The target is a phage tail assembly protein.

Target sequence: MSSKTKTPTDTVIERDGFAEITLTRPRQVNGMETAVLRMREPTVEDMERYQDDKGSDAQREVRMIANLCEISPEDVRKMPLRDYARLQAGVALFTT

Starting minibinder sequence: HIEVDEEDFEDVLEILKMVVPPEKMDGLREYIKKKAEEDPEFKKGLKEVAGVDIDELSDDEFLEAIAIVFLAKGIGFSYVLNFLLQNSQ

Here is the predicted structure of the unmutated complex.
Amino acid sequence: MSSKTKTPTDTVIERDGFAEITLTRPRQVNGMETAVLRMREPTVEDMERYQDDKGSDAQREVRMIANLCEISPEDVRKMPLRDYARLQAGVALFTT
Amino acid sequence: HIEVDEEDFEDVLEILKMVVPPEKMDGLREYIKKKAEEDPEFKKGLKEVAGVDIDELSDDEFLEAIAIVFLAKGIGFSYVLNFLLQNSQ
Repeated sequence: MSSKTKTPTDTVIERDGFAEITLTRPRQVNGMETAVLRMREPTVEDMERYQDDKGSDAQREVRMIANLCEISPEDVRKMPLRDYARLQAGVALFTT
Repeated sequence: HIEVDEEDFEDVLEILKMVVPPEKMDGLREYIKKKAEEDPEFKKGLKEVAGVDIDELSDDEFLEAIAIVFLAKGIGFSYVLNFLLQNSQ
């Protein structure tokens, strides 16, 4: 229950087959107040879709992240940059 | 004047250190330099934050600059992620 136990690495946690990402505060996502997102591990198909997708690296990344979290690209685009960085870190965890 | 929230900076920087292992730093530097030549806003942001050529920065200072440019302008982190995705195969 310590208010100081949360670190950046505590907010992006690898689980079994998904990353658990804690947002800086609860936000409206898919019409529900949400504090924690689950990002499934990308498959080869997800990476192929990302590589073949249209637009800038950032635009394609938003769509990939949205798909992995099962939320809309518009919900991702509304995230503050500090929360978006946590989503990006979730993807990066699976590149090891 | 580029000013970012200190807690946000610390969060993003720690994330970058977590996802970029030391052995990939040289490759990342080359990739980032290439992307900066292709993206004038990114190049400008790096120069404004670093004050020097990024080749003159330590590894920590390099990641700090990326974190600041990302928080201030919303660019750069996707280049890091794309680099990591290409080099995971």

Every structure and every effect on binding described here comes from computation, not from measurement.

## Variant 1: Asp11 to Glu

Swapping Asp11 to Glu, in the binder's first helix, gives a better predicted binder. The aspartate rests against target Pro8 and forms a salt bridge with Arg86, while the glutamate bridges to both Arg82 and Arg86 of the target. Its extra methylene probably supplies the reach to engage both positive charges. Binder Leu84 loses contact with target Thr95, but Glu11 is carried forward and this variant becomes the incumbent, the best design so far.

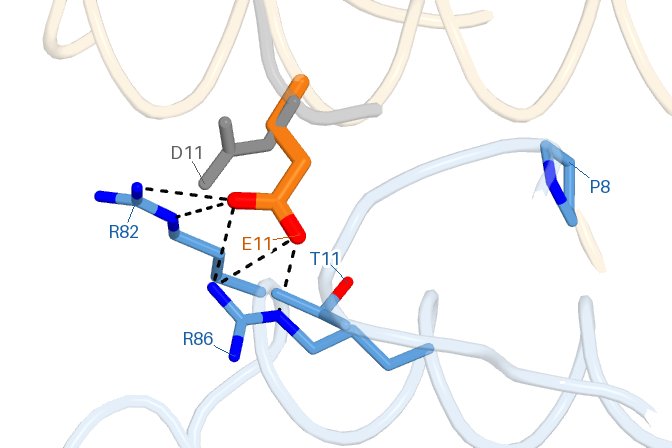
Asp11 to Glu, with the old side chain in gray, the new one in orange, and target Pro8, Thr11, Arg82 and Arg86 in blue. The close-ups each come from a single predicted structure, whose polar contacts are dashed; the description keeps to bonds found in a majority of the models.

## Variant 2: Glu11 to Tyr

With Glu11 to Tyr, the design is predicted to bind more weakly than the incumbent. Tyrosine hydrogen-bonds to target Thr11 and lies against Arg86, and binder Ile15 picks up target Pro8. A neutral ring cannot form the salt bridges, however, and the new contacts apparently do not replace them. Glu11 stays.

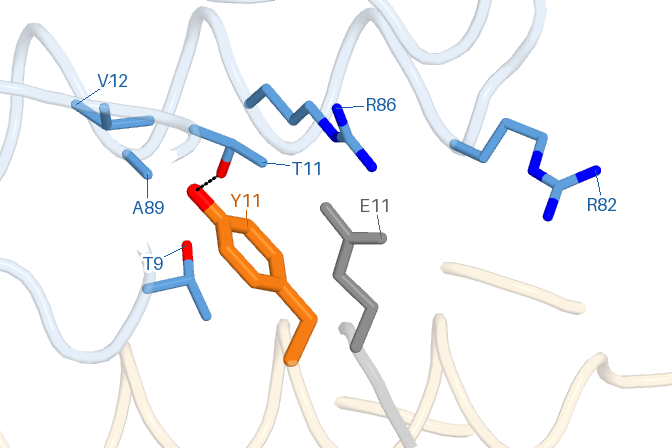
Glu11 to Tyr beside target Thr11, Arg82 and Arg86.

## Variant 3: Leu71 to Val, Gly74 to Pro

Leu71 to Val in the binder's fourth helix, with Gly74 to Pro in the following loop, makes a poorer predicted binder. Both original residues only graze target Leu81; the valine withdraws from it and the proline settles against it. Some packing is gained elsewhere, but binder Glu11 loses its salt bridge to target Arg82, and binder Phe77 leaves target Ala85. The rigid proline may shift the neighbouring helices, though neither swap is tested alone.

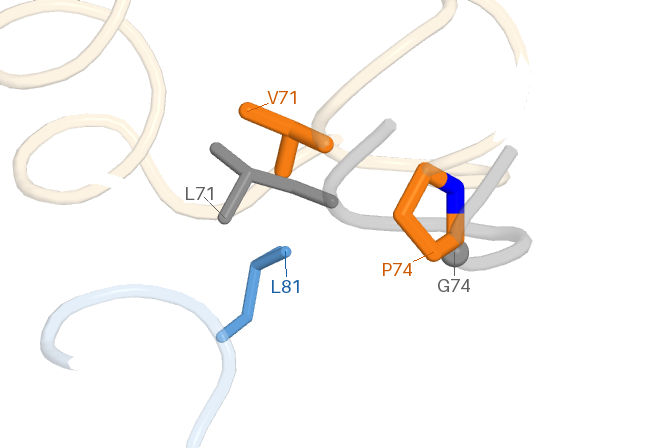
Leu71 to Val and Gly74 to Pro near target Leu81.

## Variant 4: Val12 to Phe, Leu81 to Ile

Combining Val12 to Phe in the binder's first helix with Leu81 to Ile in its fifth yields a far poorer predicted binder. In the incumbent, Val12 just brushes target Ala85, while binder Leu81 nestles among target Glu61, Gln88, Val91 and Ala92. The variant cannot be placed reliably on the target, so its contacts are unknown. Crowding by the phenyl ring and a poor fit of the beta-branched isoleucine are both plausible.

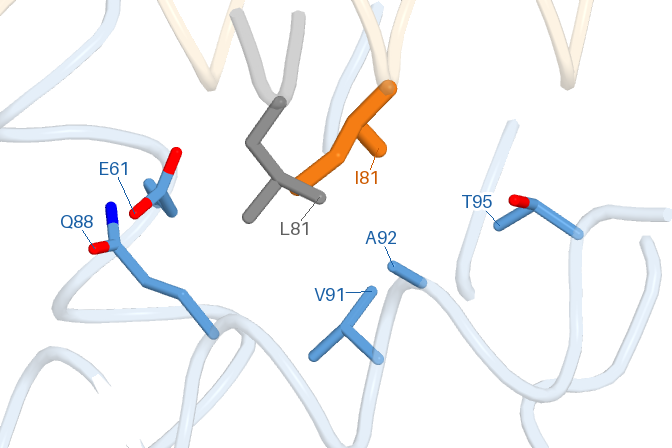
Binder Leu81 to Ile among target Glu61, Gln88, Val91, Ala92 and Thr95.

## Variant 5: Glu11 to Tyr, Leu85 to Met

This variant pairs Glu11 to Tyr with Leu85 to Met in the binder's fifth helix, and it is predicted to bind more weakly. Tyrosine spreads across target Lys6, Thr7, Pro8 and Arg86 and hydrogen-bonds to Thr11, again at the cost of the salt bridges. Methionine keeps target Met47 and Tyr50 but trades Thr95 for Met64, and binder Asn82 loses its hydrogen bond to target Tyr50. Since the tyrosine is already unfavourable alone, the methionine's own effect is unclear.

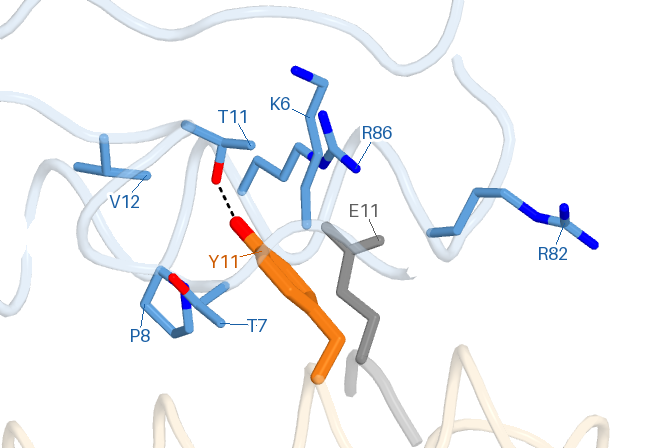
Glu11 to Tyr with target Lys6, Thr7, Pro8, Thr11, Arg82 and Arg86.

## Variant 6: Leu85 to Phe, Gln86 to Met

Two adjacent swaps in the binder's fifth helix, Leu85 to Phe and Gln86 to Met, produce a poorer predicted binder. Phenylalanine retains the leucine's contacts with target Met47, Tyr50 and Thr95 and adds Met64. Neither residue at binder position 86 engages the target consistently. The contacts do not explain the result, and they show that touching more of the target need not improve the prediction.

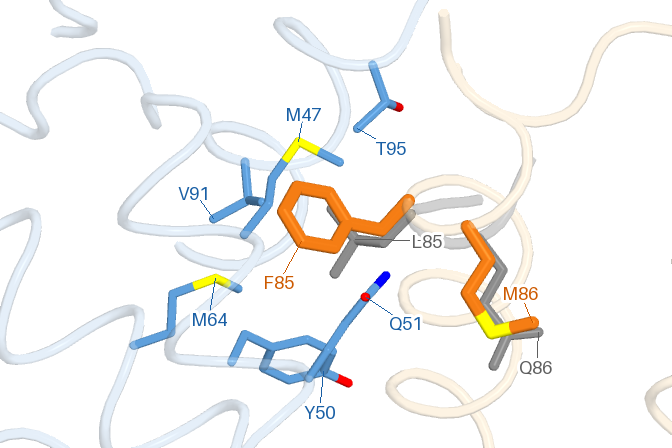
Leu85 to Phe and Gln86 to Met, with target Met47, Tyr50, Met64 and Thr95.

## Variant 7: Phe77 to Glu, Leu85 to Ala

When Phe77 to Glu accompanies Leu85 to Ala, the design is predicted to bind much more weakly, and no dependable model of the complex emerges. In the incumbent, Phe77 covers target Ala85 and Gln88, and Leu85 meets target Met47, Tyr50 and Thr95. Putting a charge at one site and shrinking the other probably strips the fifth helix of much of its hydrophobic grip.

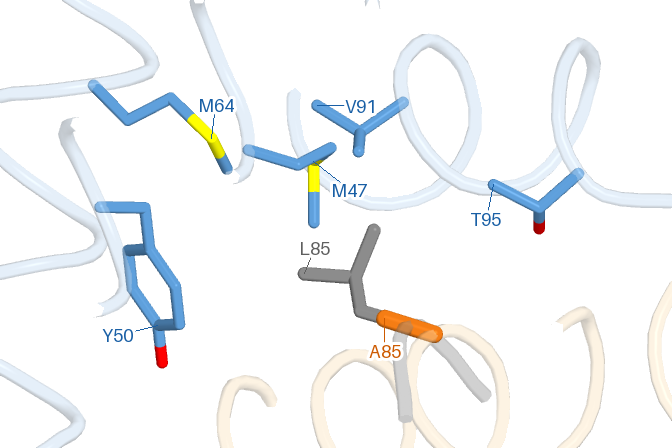
Leu85 to Ala facing target Met47, Tyr50, Met64, Val91 and Thr95.

## Variant 8: Val19 to Ile, Ser78 to Ile

Val19 to Ile in the binder's first helix and Ser78 to Ile in its fifth together make a far poorer predicted binder. Position 19 keeps target Ala92 but loses Ala89. Ser78 touches target Asp57 and Ala58 and hydrogen-bonds to Glu61, whereas isoleucine presses a nonpolar group against both acidic residues. Covering carboxylates without offering a hydrogen bond is a likely cost, although the swap at 19 may share the blame.

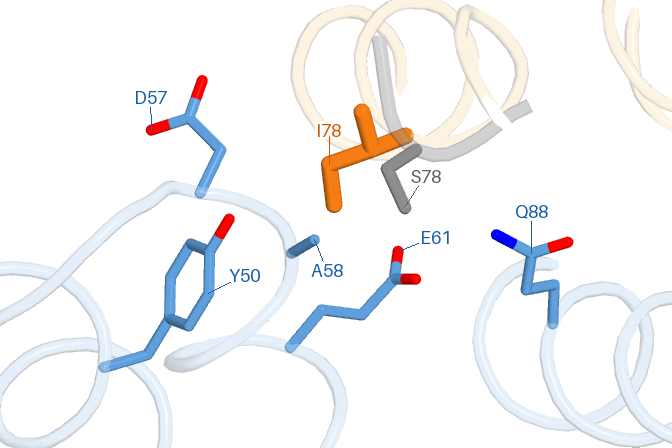
Ser78 to Ile beside target Asp57, Ala58, Glu61 and Gln88.

## Variant 9: Phe42 to Leu

The swap Phe42 to Leu, in the binder's third helix, gives a variant predicted to bind more weakly. Neither side chain has a lasting contact with the target, and the only contact change is that binder Ile15 gains target Pro8. That does not account for the decline. The larger ring may help support the binder's own fold.

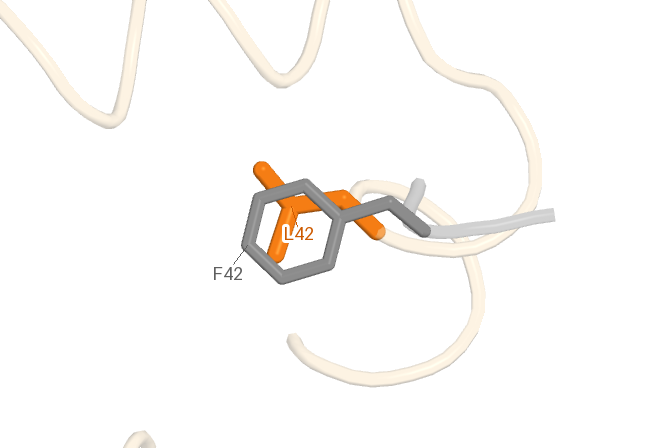
Phe42 to Leu, with no target residue near enough to be drawn.

## Variant 10: Glu7 to Tyr

Changing Glu7 to Tyr in the first helix leaves a poorer predicted binder. The glutamate lies against target Arg82 and forms a salt bridge with it, while the tyrosine hardly reaches it. As at binder position 11, the arginine seems better served by an opposite charge than by an aromatic ring.

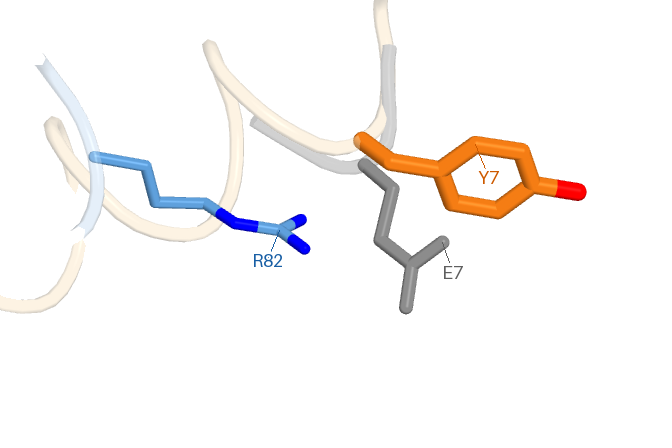
Glu7 to Tyr next to target Arg82.

## Variant 11: Leu81 to Lys, Leu85 to Arg

With binder Leu81 to Lys and Leu85 to Arg, the variant is predicted to bind far more weakly. The two leucines, one helical turn apart, cover a largely nonpolar target surface that includes Met47, Tyr50, Val91 and Ala92. The new complex is too uncertain for its contacts to be read. Burying positive charges here would probably be costly, even with target Glu61 nearby.

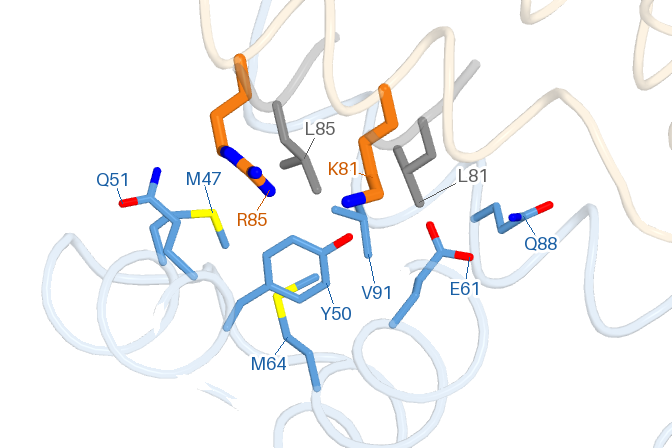
Binder Leu81 to Lys and Leu85 to Arg, with target Met47, Tyr50, Glu61, Gln88 and Val91.

## Variant 12: Glu11 to Met

Glu11 to Met makes a poorer predicted binder than the incumbent. Methionine still leans on target Arg86, but it loses Arg82 and both salt bridges. Because it is long and flexible like glutamate, the comparison suggests that reach alone is insufficient and that this position also needs the negative charge.

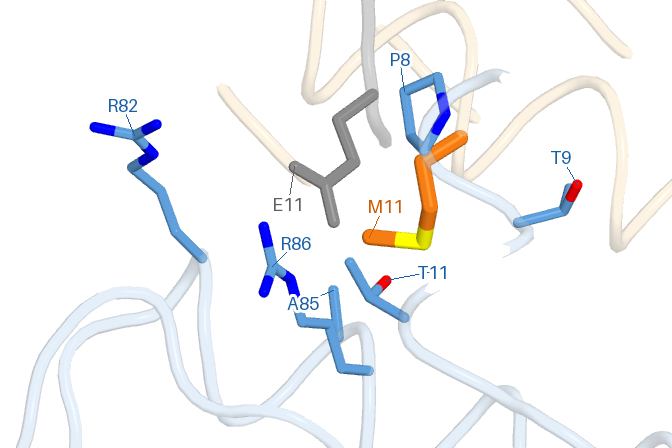
Glu11 to Met near target Pro8, Thr11, Arg82 and Arg86.

## Variant 13: Val12 to Leu, Ile15 to Thr

Val12 to Leu and Ile15 to Thr, both in the binder's first helix, give a design predicted to bind more weakly. Position 12 loses its faint touch on target Ala85. Threonine keeps target Ala89 but exchanges Ala85 and Arg86 for Pro8. Other residues of this helix gain contacts with target loops, while binder Glu11 loses its bridge to target Arg82 and binder Phe70 leaves target Leu81. The pattern suggests a binder that sits less squarely on the target helix.

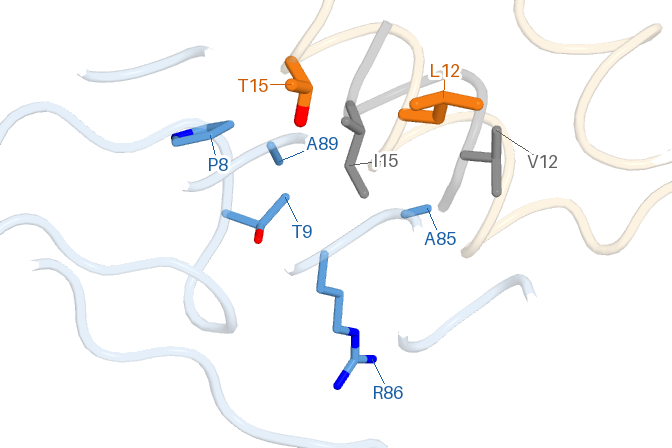
Binder Val12 to Leu and Ile15 to Thr, with target Pro8, Ala85, Arg86 and Ala89.

## Variant 14: Leu85 to Tyr

On its own, Leu85 to Tyr produces a much poorer predicted binder. The leucine fits against target Met47, Tyr50 and Thr95, but the tyrosine variant has no trustworthy placement. Phenylalanine is accommodated in the model of variant 6, so ring size may be only part of the problem. The added hydroxyl could lack either room or a polar partner.

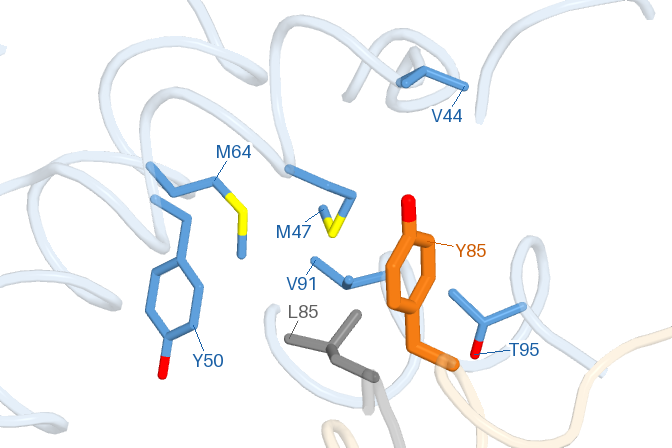
Leu85 to Tyr among target Val44, Met47, Tyr50, Met64, Val91 and Thr95.

## Variant 15: Ile66 to Arg, Tyr79 to Phe

A variant carrying Ile66 to Arg in the fourth helix and Tyr79 to Phe in the fifth is predicted to bind much more weakly. Ile66 has no persistent target contact, and Tyr79 only skims target Asp57. The old contacts therefore explain little, and the new ones cannot be modelled with confidence. One possibility is that arginine disrupts the binder's internal packing.

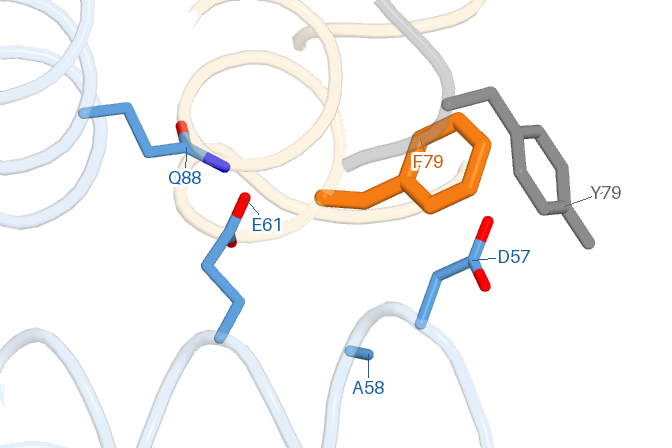
Tyr79 to Phe, with the variant laid onto the incumbent's pose near target Asp57, Ala58, Glu61 and Gln88.

## Variant 16: Asp8 to Trp, Leu71 to Asp

Asp8 to Trp in the first helix, with Leu71 to Asp in the fourth, results in a poorer predicted binder. Tryptophan lies against target Arg82 and Ala85 but gives up the salt bridge to Arg82. Binder Glu11 also loses its bridge to that arginine, although binder Asp5 gains one. Binder positions 70 and 71 both lose touch with target Leu81. Either the rearranged charges or the lost nonpolar contact could be responsible.

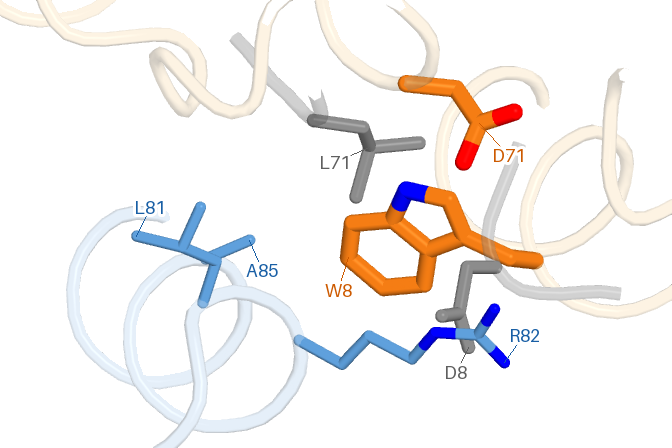
Asp8 to Trp and Leu71 to Asp beside target Leu81, Arg82 and Ala85.

## Variant 17: Ile15 to Leu, Phe70 to His

Ile15 to Leu in the first helix, with Phe70 to His in the fourth, gives a variant predicted to bind far more tightly. Leucine meets the same target residues as isoleucine: Ala85, Arg86 and Ala89. Histidine preserves the ring's contacts with target Leu81 and Ala85 and adds a hydrogen bond to the backbone of that leucine.

The binder's fifth helix also adjusts. Phe77 gains target Ala89, Ser78 hydrogen-bonds to target Gln88 and Leu84 reaches target Thr95, while Asn82 loses a hydrogen bond to target Asp57. A ring that both packs and hydrogen-bonds is an attractive explanation, but the leucine's different shape may matter as much. Both swaps join Glu11 in the new incumbent.

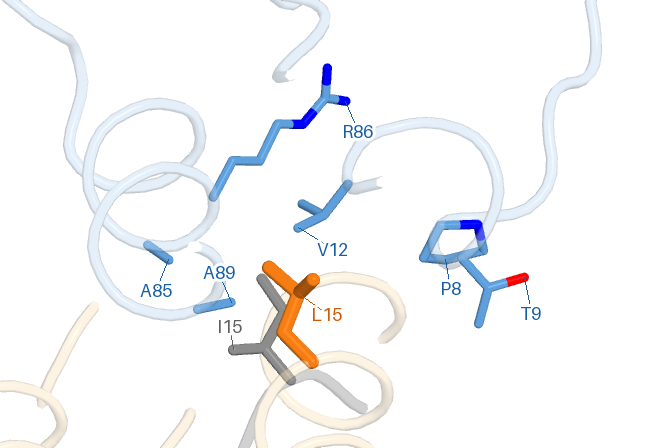
Ile15 to Leu against target Ala85, Arg86 and Ala89.

## Variant 18: Ile75 to Ser, Leu85 to Ile

Swapping Ile75 to Ser in the loop before the fifth helix, along with Leu85 to Ile, yields a better predicted binder. Position 75 has no regular target partner before or after. Ile85 keeps target Met47 but drops Tyr50 and Thr95, so the contacts leave the gain unexplained. Serine may suit the loop better, or isoleucine may fit well against Met47. Both are kept, and this variant becomes the incumbent.

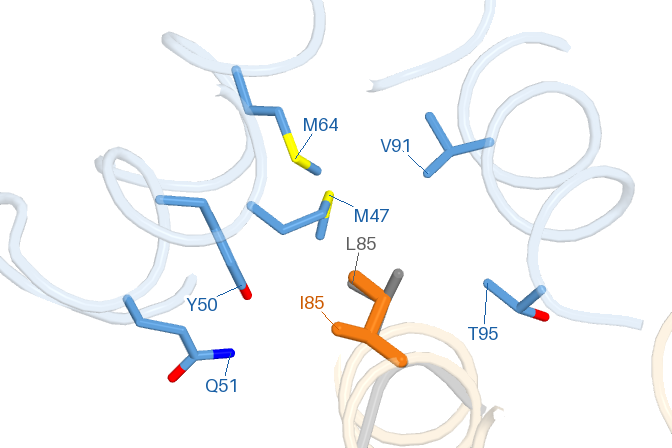
Leu85 to Ile facing target Met47, Tyr50, Met64 and Thr95.

## Variant 19: Leu84 to Ser

After Leu84 to Ser in the binder's fifth helix, the design is predicted to bind more weakly. Both side chains make only glancing contact with target Ala92 and Thr95, and binder Glu14 gains target Thr9, so the interface offers no clear cause. Leucine favours a helix more than serine does and may steady this segment. The incumbent stands.

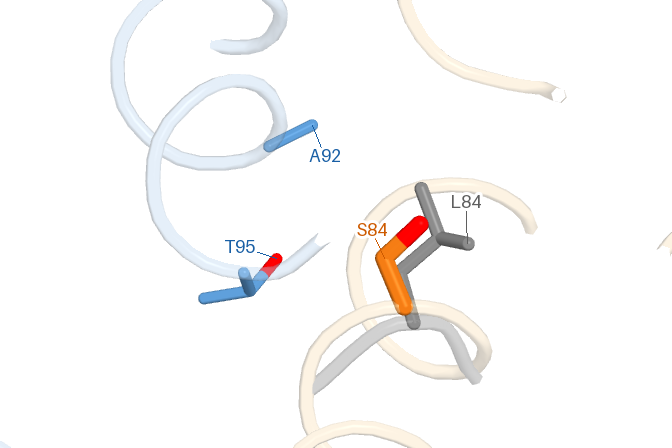
Leu84 to Ser near target Ala92 and Thr95.

## The final design

The best design is variant 18, which carries Asp11 to Glu, Ile15 to Leu, Phe70 to His, Ile75 to Ser and Leu85 to Ile. It is predicted to bind far more tightly than the starting design, and its interface is modelled with confidence.

Final sequence: HIEVDEEDFEEVLELLKMVVPPEKMDGLREYIKKKAEEDPEFKKGLKEVAGVDIDELSDDEFLEAIAIVHLAKGSGFSYVLNFLIQNSQ

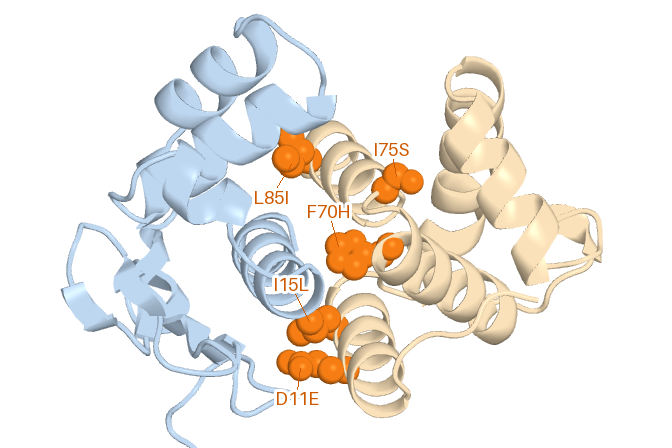
The whole final complex, with the target in pale blue, the binder in pale orange and the side chains that differ from the start as orange spheres.

## What this target wants from a binder

The predictions favour acidic side chains opposite target Arg82 and Arg86. Glutamate at binder position 11 reaches both and outperforms aspartate, tyrosine and methionine. Binder Glu7 is also worth keeping, as is Asp8, although the latter is changed only in a paired swap.

Along the target helix bearing Ala85, Ala89, Ala92 and Leu93, the models favour nonpolar packing from binder Val12, Leu15, Met18, Val19, Phe77 and Leu81. Binder position 85, facing target Met47, does best with a medium-sized aliphatic residue, leucine or isoleucine. Hydrogen bonds border this surface: binder His70 to the backbone of target Leu81, Ser78 to target Glu61 and Gln88, and Asn82 to target Tyr50. Leu15 with His70, and Ser75 with Ile85, are supported only as pairs.

The largest predicted losses come from tyrosine at binder position 85 and from paired swaps that alter the fifth helix, including those that put charges on its nonpolar face or replace the hydroxyl of Ser78 with a hydrophobic group. The predictions also favour retaining binder Phe42 and Leu84, so a residue with little or no target contact should not be assumed free to change.